The target is a bacterial response regulator receiver domain-containing protein.

Target sequence: MSAEPPVIAIVDDEPRMRSALCRLLRVRGYAAVPFEDPALFLQTLETRKYGCVVLDLHMPEINGFDVLECVSRQAEMVPVIVITGHDQPGSAERVQRLGALVYLTKPVDEEPLLRAIEAALAPPGQTQDSQASEHPARES

Starting nanobody, numbered sequentially and not by an antibody scheme: QVQLQESGGGLVQAGGSLRLSCAASGSIDSKTWMGWYRQAPGKQREFVAISNSDSSRYAGSVKGRFTISRDNAKNTVYLQMNSLEPEDTAVYYCNVLLGTGEYWGQGTQVTVSA

Here is the predicted structure of the unmutated complex.
């Protein structure tokens, strides 16, 4: 079985940020796929598997919360790292309720971002529960 | 503002087990990610495990040996570490991702002797 590198989707309408993130991740050995248009990204979710999504919360035509909500509804859970240019009251709580792994403000520091990426791409749990983890159904 | 307090570290022989605990000072929503990172001398802090109510993730180097669990009523996250190896020697840090912030405990030393 060939080991395919996990793919990181980068959804940000700002070309310089998108390019910088792609470069940072590719230098670290990750496969990064940029999306300027969040609608195009969303269309790929049905046919393509991502290890992680880096999502800009504030984009001019599509609300980043709507994108996060769409990703969170996927049967296969995809970790989301949310980035914002401006934290607003209530945003952190909403991002958290929708299950985002982390919520970062711009300008994005490399270390917190790379830590979040490492966590997001780590294998899902082999829950070795001795019956304590009786929650097979998702909460939502 | 949350404070995190780790416990359970110590010296153990290779092949042994330890259980780390991290208690948070306040109520933490079940959807909030809590977890563990570690830092060996001269190395950068590296990911070990994280979880929330829905899922967990493990570093490849600890998968199958370590188990993260959480008691939401006590706002406590645990790390059961089995089959310990000398390479697991590090300061282990508890971590909570809340709002735009990362909150860290002060760390607990785990030393695995050959």
């Amino acid at each position: 079985m060939s080991a395919e590198p996990p793919v990181i989707a980068i959804v940000d309408d700002e070309p310089r940020m998108r390019s910088a993130l792609c470069r940072l991740l590719r230098v670290r050995g990750y496969a990064a796929v940029p999306f300027e248009d969040p609608a195009l990204f969303l269309q790929t979710l049905e046919t393509r598997k991502y290890g992680c999504v880096v999502l800009d919360l504030h984009m001019p035509e599509i609300n980043g919360f709507d994108v996060l909500e769409c990703v969170s509804r996927q049967a296969e859970m995809v970790p989301v790292i949310v980035i914002t240019g401006h934290d607003q009251p209530g945003s952190a709580e909403r991002v958290q309720r929708l299950g985002a792994l982390v919520y970062l403000t711009k300008p994005v520091d490399e270390e917190p971002l790379l830590r979040a990426i490492e966590a997001a791409l780590a294998p899902p749990g082999q829950t070795q529960d001795s019956q304590a983890s009786e929650h097979p159904a998702r909460e939502s | 503002q949350v404070q995190l307090q780790e416990s359970g570290g110590g010296l153990v022989q290779a092949g042994g087990s330890l259980r780390l605990s991290c208690a948070a000072s306040g109520s933490i929503d079940s959807k909030t990610w809590m977890g563990w990172y570690r830092q060996a001398p001269g190395k950068q802090r590296e990911f070990v495990a994280i979880s929330n109510s829905d899922s967990s993730r493990y570093a490849g180097s600890v998968k199958g040996r370590f188990t993260i669990s959480r008691d939401n009523a006590k706002n406590t996250v645990y790390l059961q570490m089995n089959s310990l190896e000398p390479e697991d020697t590090a300061v282990y840090y508890c971590n909570v991702l809340l709002g735009t912030g990362e909150y860290w405990g002060q760390g607990t030393q785990v030393t695995v002797s050959a």

All structures here are computed models, and the binding outcomes are predictions drawn from them, not measurements.

Trial 1 makes S56T, R57Y and L98W, and their predicted effect on binding is severely detrimental. In the starting design, CDR2 residue Ser56 shares a backbone hydrogen bond with target Gly125, while its neighbour Arg57 lies against target Pro79 and Ala122 and hydrogen-bonds to the Ala122 backbone. Leu98 in CDR3 only grazes target Gln96. The variant cannot be placed reliably on the target, so its contacts are unknown and no single change can be blamed. The starting design remains the template, the best design so far, on which the next trial builds.

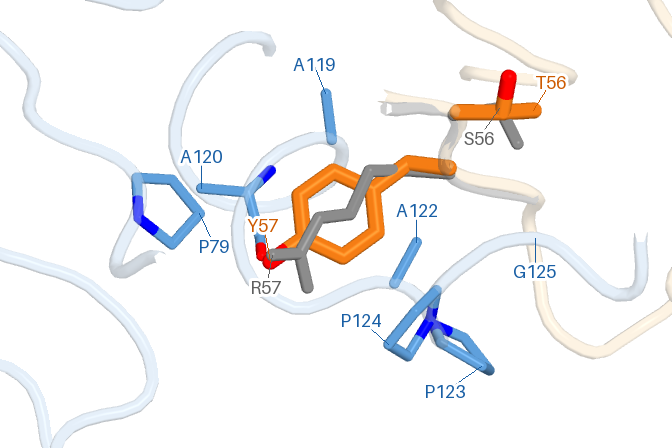
R57Y and S56T, overlaid on the template's pose near target Pro79, Ala122 and Gly125, with old side chains gray, new ones orange and target residues blue. These views use one predicted model apiece and draw its polar contacts as dashes; some don't hold up in repeat predictions, and the text doesn't count them.

In trial 2, the effect of Y58Q and L98S on modelled binding is negative. In CDR2, Gln58 keeps the tyrosine's backbone hydrogen bond with target Pro123 and its contact with Gly125. Binder position 98 stays marginal, now brushing target Tyr103 and Leu104. The losses lie elsewhere and may explain the result: binder Lys63 leaves target Pro123, and binder Thr100 leaves target Tyr103 and Thr105. Neither change is kept.

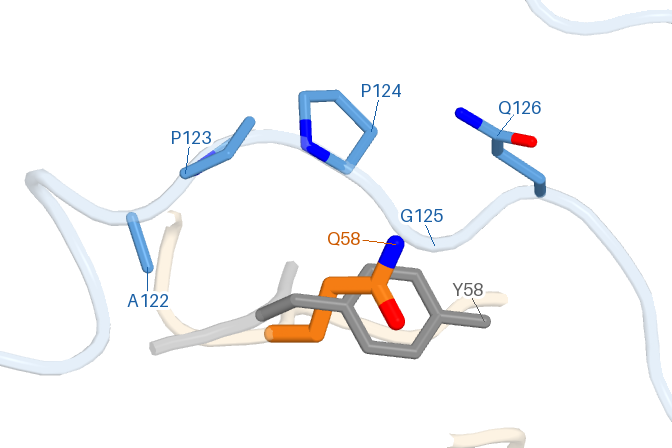
Y58Q beside target Pro123, Pro124 and Gly125.

In the L97Y variant of trial 3, predicted recognition of the target is better. Leu97 in CDR3 rests on target Leu101 and Val102, whereas the tyrosine rests on Val102 and the strand residue Leu104. A broad aromatic ring plausibly covers this hydrophobic patch better than a branched aliphatic side chain does. L97Y enters the template.

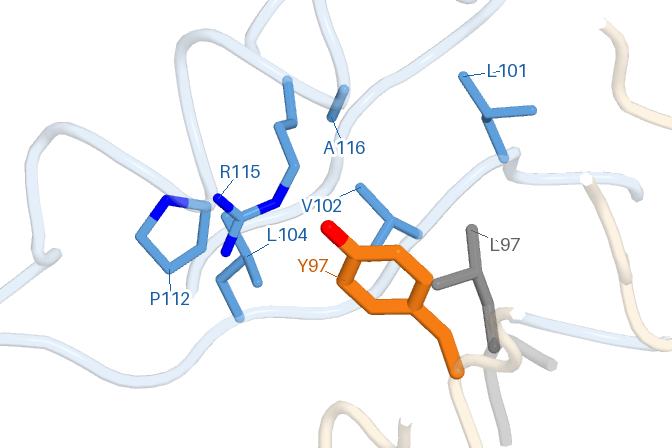
L97Y against target Leu101, Val102 and Leu104.

Trial 4 puts D29F and S56A in the binder, giving what is expected to be a better binder than the template. Asp29 in CDR1 hardly reaches target Gln96, but Phe29 lies along Glu93, Gln96 and Arg97, whose long side chains offer a ring some nonpolar surface. Binder Ala56 keeps the backbone bond with target Gly125 and adds contact with Thr127. Binder Lys31 and Thr67 also gain contact with target Gly99 and Gln128, respectively, and binder Tyr58 hydrogen-bonds to the backbone of target Gln126. The credit cannot be divided, and both changes are carried forward.

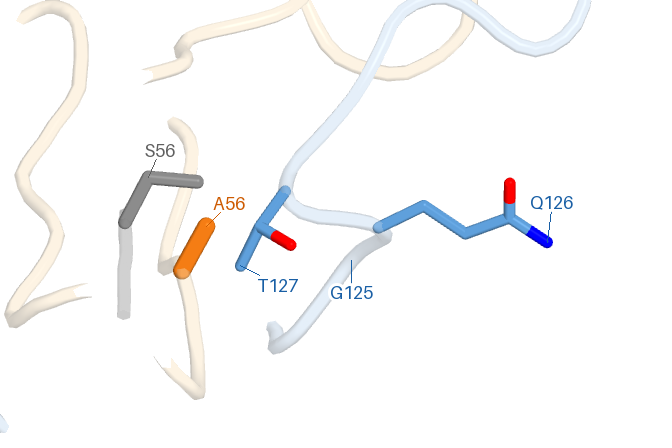
S56A beside target Gly125, Gln126 and Thr127.

In trial 5, binding is evaluated for A56G and G99L, which are predicted to hurt it badly. Binder Gly56 retains the backbone bond with target Gly125 but, lacking the methyl group, loses Thr127. In CDR3, Leu99 presses against target Asp87, Ala92 and Tyr103, where glycine makes only glancing contacts. Added flexibility in CDR2 or lost backbone freedom in CDR3 could be responsible. The template is unchanged.

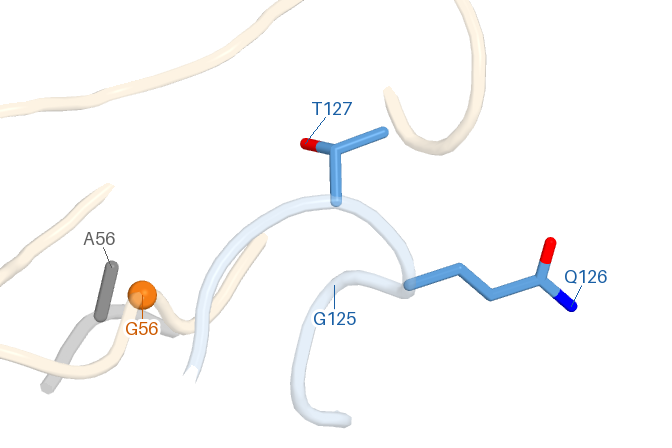
A56G next to target Gly125, Gln126 and Thr127.

Trial 6 enters F29I and T100R, and the computed effect is neutral for binding. Binder Ile29 still meets target Gln96 and Arg97 but not Glu93. Arg100 in CDR3 keeps the threonine's contacts with target Asp87, Tyr103 and Thr105 and adds a salt bridge to Asp87. Target Gln96 gains a hydrogen bond from binder Thr32 and loses its bond to the backbone of binder Tyr97. Gains and losses may cancel, or the salt bridge may do little more than repay the cost of stripping water from its charges. Neither change is adopted.

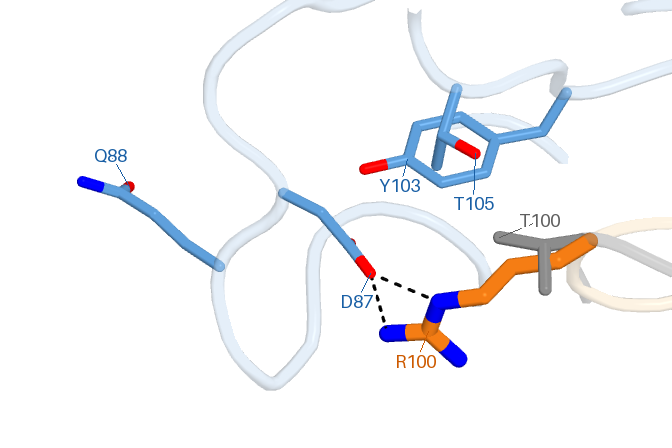
T100R with target Asp87, Tyr103 and Thr105.

Trial 7 combines F29L, S55R and A56F, whose effect on predicted binding is strongly detrimental. Binder Leu29 only skims the target helix that phenylalanine lies along, and Arg55 in CDR2 scarcely reaches target Met77. Binder Phe56 keeps its backbone bond and contacts target Gly125 and Thr127, but the neighbouring Tyr58 loses its bond to target Gln126. Binder Trp33 trades contact with target Met77 for a bond to the Ala100 backbone, and binder Thr100 leaves target Tyr103. Bulk in CDR2 and looser CDR1 packing may both contribute, and all three changes are dropped.

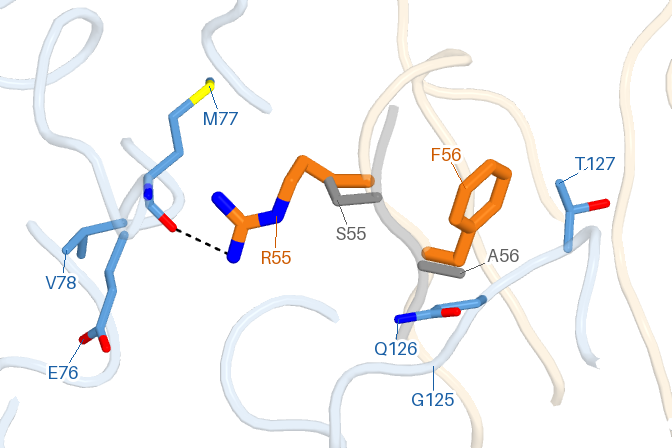
A56F and S55R near target Met77, Gly125 and Thr127.

In trial 8, the modelled effect of D54G, A56D and E102L on binding is sharply negative. In the template, CDR2 residue Asp54 is at the fringe of target Thr127, binder Ala56 sits against that threonine, and CDR3 residue Glu102 forms a salt bridge with Arg115 on a target helix. Leucine cannot supply that charge pair, and aspartate puts a charge where a methyl group fits. Either could matter, but the variant has no dependable pose from which to judge. The template stands.

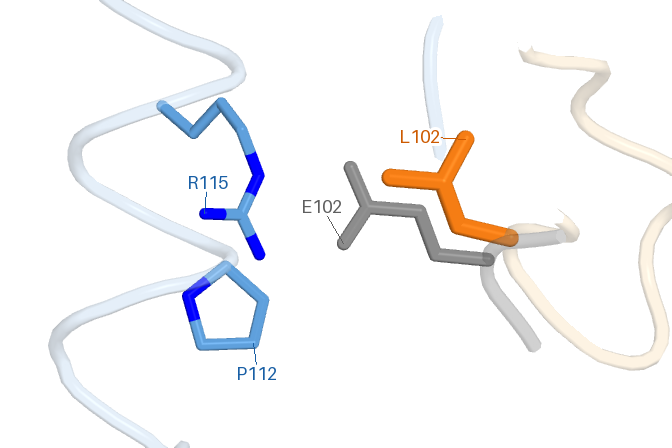
E102L, overlaid on the template's pose beside target Pro112 and Arg115.

In the R57F variant of trial 9, recognition of the target is predicted to be far poorer. The template's Arg57 lies against target Pro79 and Ala122 and hydrogen-bonds to the backbone of Met77, Ala120 and Ala122. With phenylalanine there, no convincing complex emerges. This lone change shows that the position matters, probably because arginine's flexible stem and hydrogen-bond donors suit exposed backbone carbonyls in a way a phenyl ring cannot. Arg57 stays.

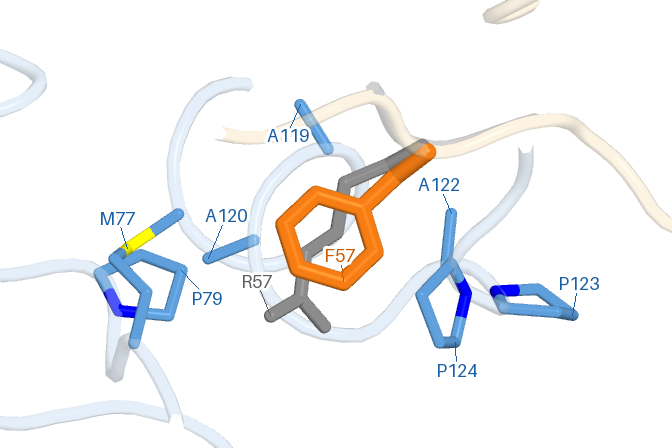
R57F, overlaid on the template's pose among target Met77, Pro79, Ala120 and Ala122.

Trial 10 places G101K in the binder, leaving its predicted binding on par with the template's. Neither glycine nor lysine at this CDR3 position makes lasting contact with the target, which probably explains the tolerance. Framework residue Thr67 loses contact with target Gln128 at no evident cost. The template keeps its glycine.

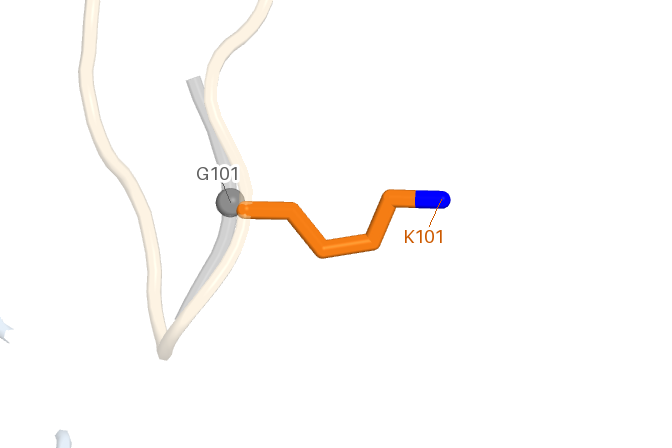
G101K, with no target residue close enough to be drawn.

Trial 11 evaluates L98P, which hurts computed binding. Proline sits more closely against target Gln96 than leucine does, yet the adjacent binder residue, Tyr97, loses its backbone hydrogen bond to that glutamine. Proline's ring restricts the backbone and may bend CDR3 out of a useful shape, outweighing the closer contact. The change is discarded.

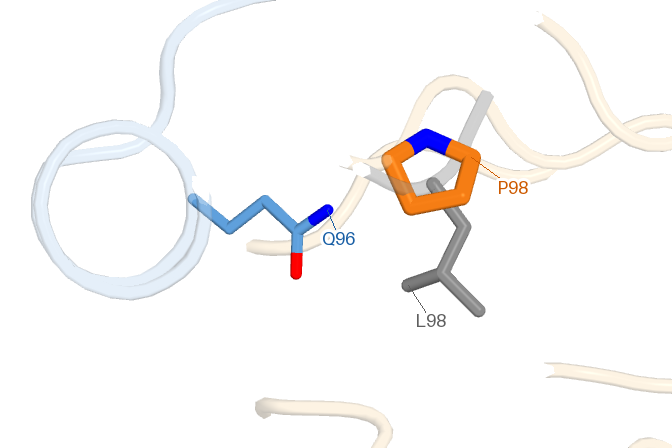
L98P next to target Gln96.

For trial 12 the entry is S53G, R57Q and Y97E, with a predicted effect that is highly unfavorable for binding. Ser53 in CDR2 only brushes target Thr127, but the other two sites are well engaged. Glutamine is shorter than binder Arg57 and lacks its charge, so it may miss the target backbone at Met77, Ala120 and Ala122. Glutamate in place of binder Tyr97 would bring a charge to hydrophobic target Val102. These remain inferences, since the variant finds no trustworthy placement, and nothing is carried forward.

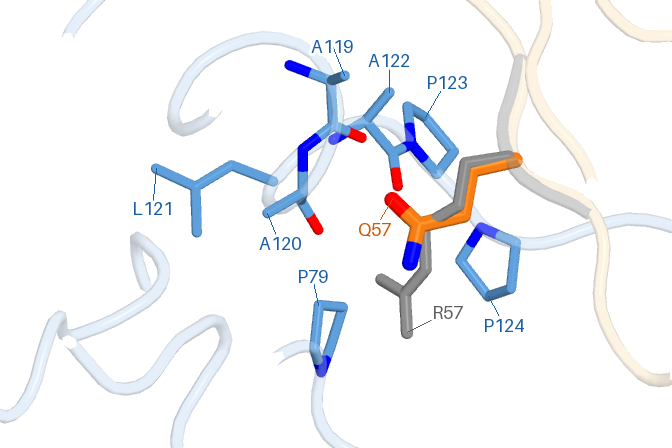
R57Q, overlaid on the template's pose near target Pro79, Ala120 and Ala122.

Trial 13 makes M34I, S53D and G101K, and their effect on modelled binding is favorable. Binder positions 34, in CDR1, and 101 have no persistent target contact before or after, and Asp53 is as marginal to target Thr127 as the serine. Elsewhere, binder Thr32 gains a hydrogen bond to target Gln96, while binder Tyr97 gives up its backbone bond to Gln96 and settles against target Leu104. Binder Phe29 loses target Glu93 and Arg97. These contacts do not clearly explain the gain. G101K alone is neutral, which points to the other changes or to the combination, and all three join the template.

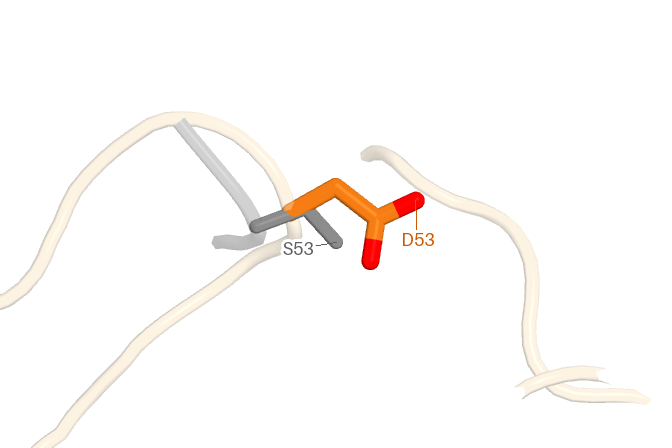
S53D, with no target residue near enough to be drawn.

In trial 14, the effect of R57T on predicted binding is strongly negative. Binder Arg57 spans target Pro79, Ala120, Ala122 and Pro123 and bonds to the backbone of both alanines. Threonine still touches Ala122 and Pro123 and finds a hydrogen bond to the backbone of target Ala119, but it loses Pro79 and the arginine's bonds. A short polar side chain apparently cannot replace that reach. The template keeps arginine.

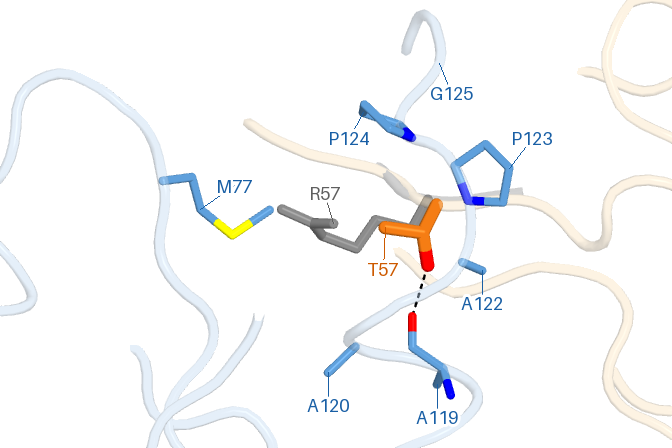
R57T among target Ala119, Ala120, Ala122 and Pro123.

In the D53G, Y58F and Y97L variant of trial 15, modelled recognition of the target is poorer. Binder position 53 remains peripheral. Binder Phe58 holds on to target Pro123 and Gly125 but loses the bond to the Gln126 backbone, as expected without a hydroxyl. Binder Leu97 still contacts target Val102 and Leu104 and adds Pro112, so simply reaching Leu104 is not unique to tyrosine. CDR1 also shifts: Phe29 moves from target Gln96 to Ala92 and Glu93, binder Lys31 leaves target Gly99, and binder Trp33 switches its bond from target Gly99 to Ala100. The cost cannot be assigned to one change, and none is kept.

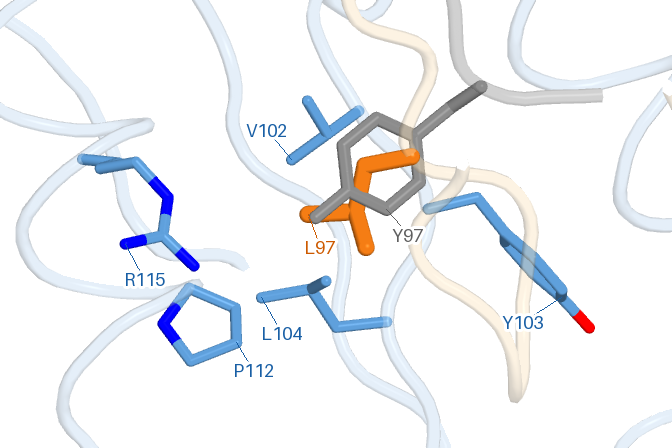
Y97L with target Val102, Leu104 and Pro112.

Trial 16 puts Y97F in the binder, which is expected to bind about as well as the template. Phenylalanine covers target Val102 and Leu104 just as tyrosine does, suggesting that the ring matters here and the hydroxyl is dispensable. Binder Lys31 and Thr67 lose their contacts with target Gly99 and Gln128 without a clear penalty. Tyr97 remains in the template.

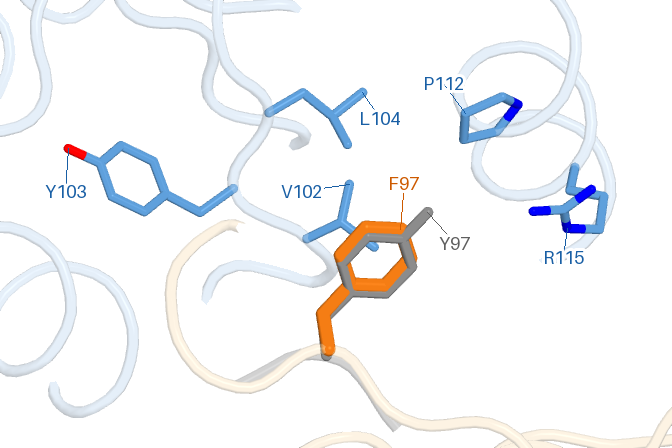
Y97F against target Val102 and Leu104.

In trial 17, binding is evaluated for R57Y and G99A, which are predicted to hurt it greatly. Binder Tyr57 lies against target Pro79, Ala122 and Pro124 but lacks the arginine's hydrogen bonds to the target backbone. In CDR3, Ala99 grazes target Ala92, where glycine grazes Tyr103 as well. Binder Lys31 and Trp33 let go of target Gly99, with Trp33 bonding to target Ala100 instead, and binder Tyr97 gains contact and a hydrogen bond at target Pro112. The result fits the other replacements of Arg57, although G99A may contribute. Both changes are dropped.

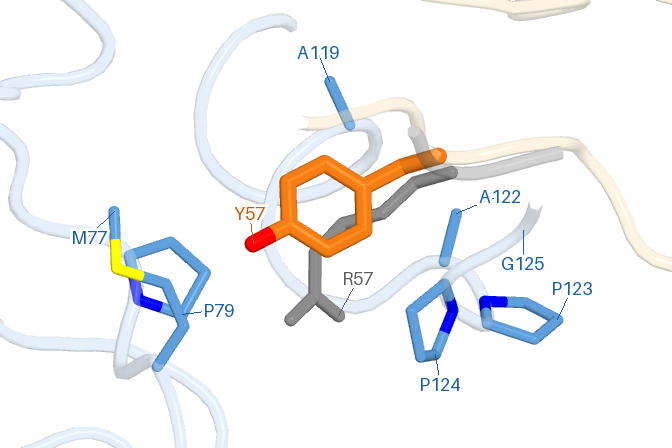
R57Y near target Pro79, Ala122 and Pro124.

The best design overall is the template from trial 13, carrying D29F, M34I, S53D, S56A, L97Y and G101K. It is predicted to bind far better than the starting nanobody, and its interface is modelled with confidence.

Final sequence: QVQLQESGGGLVQAGGSLRLSCAASGSIFSKTWIGWYRQAPGKQREFVAISNDDSARYAGSVKGRFTISRDNAKNTVYLQMNSLEPEDTAVYYCNVYLGTKEYWGQGTQVTVSA

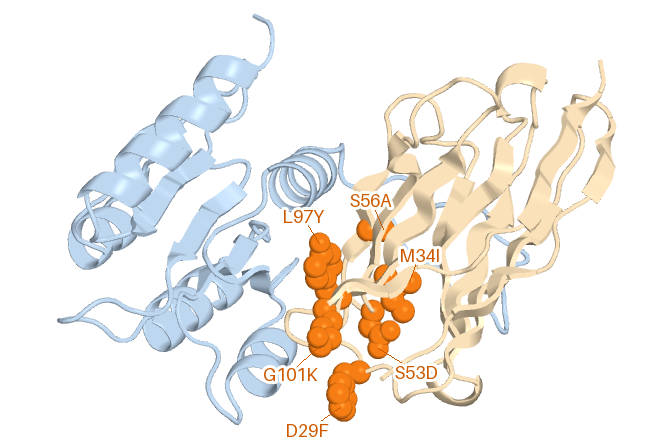
The whole final complex, with the target pale blue, the binder pale orange and the side chains that differ from the start as orange spheres.

The predictions favor, above all, arginine at binder position 57, where it lies against target Pro79 and donates hydrogen bonds to the backbone of Ala120 and Ala122. Every variant that replaces it fares far worse. On either side, binder positions 56 and 58 pair backbone to backbone with target Gly125 and Pro123. A small alanine at 56 and a tyrosine at 58 do best, although neither is tested alone. At binder position 97, the predictions favor an aromatic ring, tyrosine or phenylalanine, over target Val102 and Leu104.

Around these sites, the favored design sets a hydrophobic residue at position 29 against target Gln96, its Thr100 against target Asp87, Tyr103 and Thr105, and its acidic Glu102 opposite target Arg115. Binder aromatics that are never varied also line the interface: Trp33 on target Met77 and Leu101, Phe47 on target Glu118, Ala119 and Ala122, and Tyr37 and Trp104 on target Arg115.

The predictions argue against proline at binder position 98 and, from combined changes only, against glycine, bulk or charge at 56, a charge at 97, enlarging Gly99 and removing the charge at 102. They give little reason to pursue extra contacts for their own sake, since several variants add some and fare no better.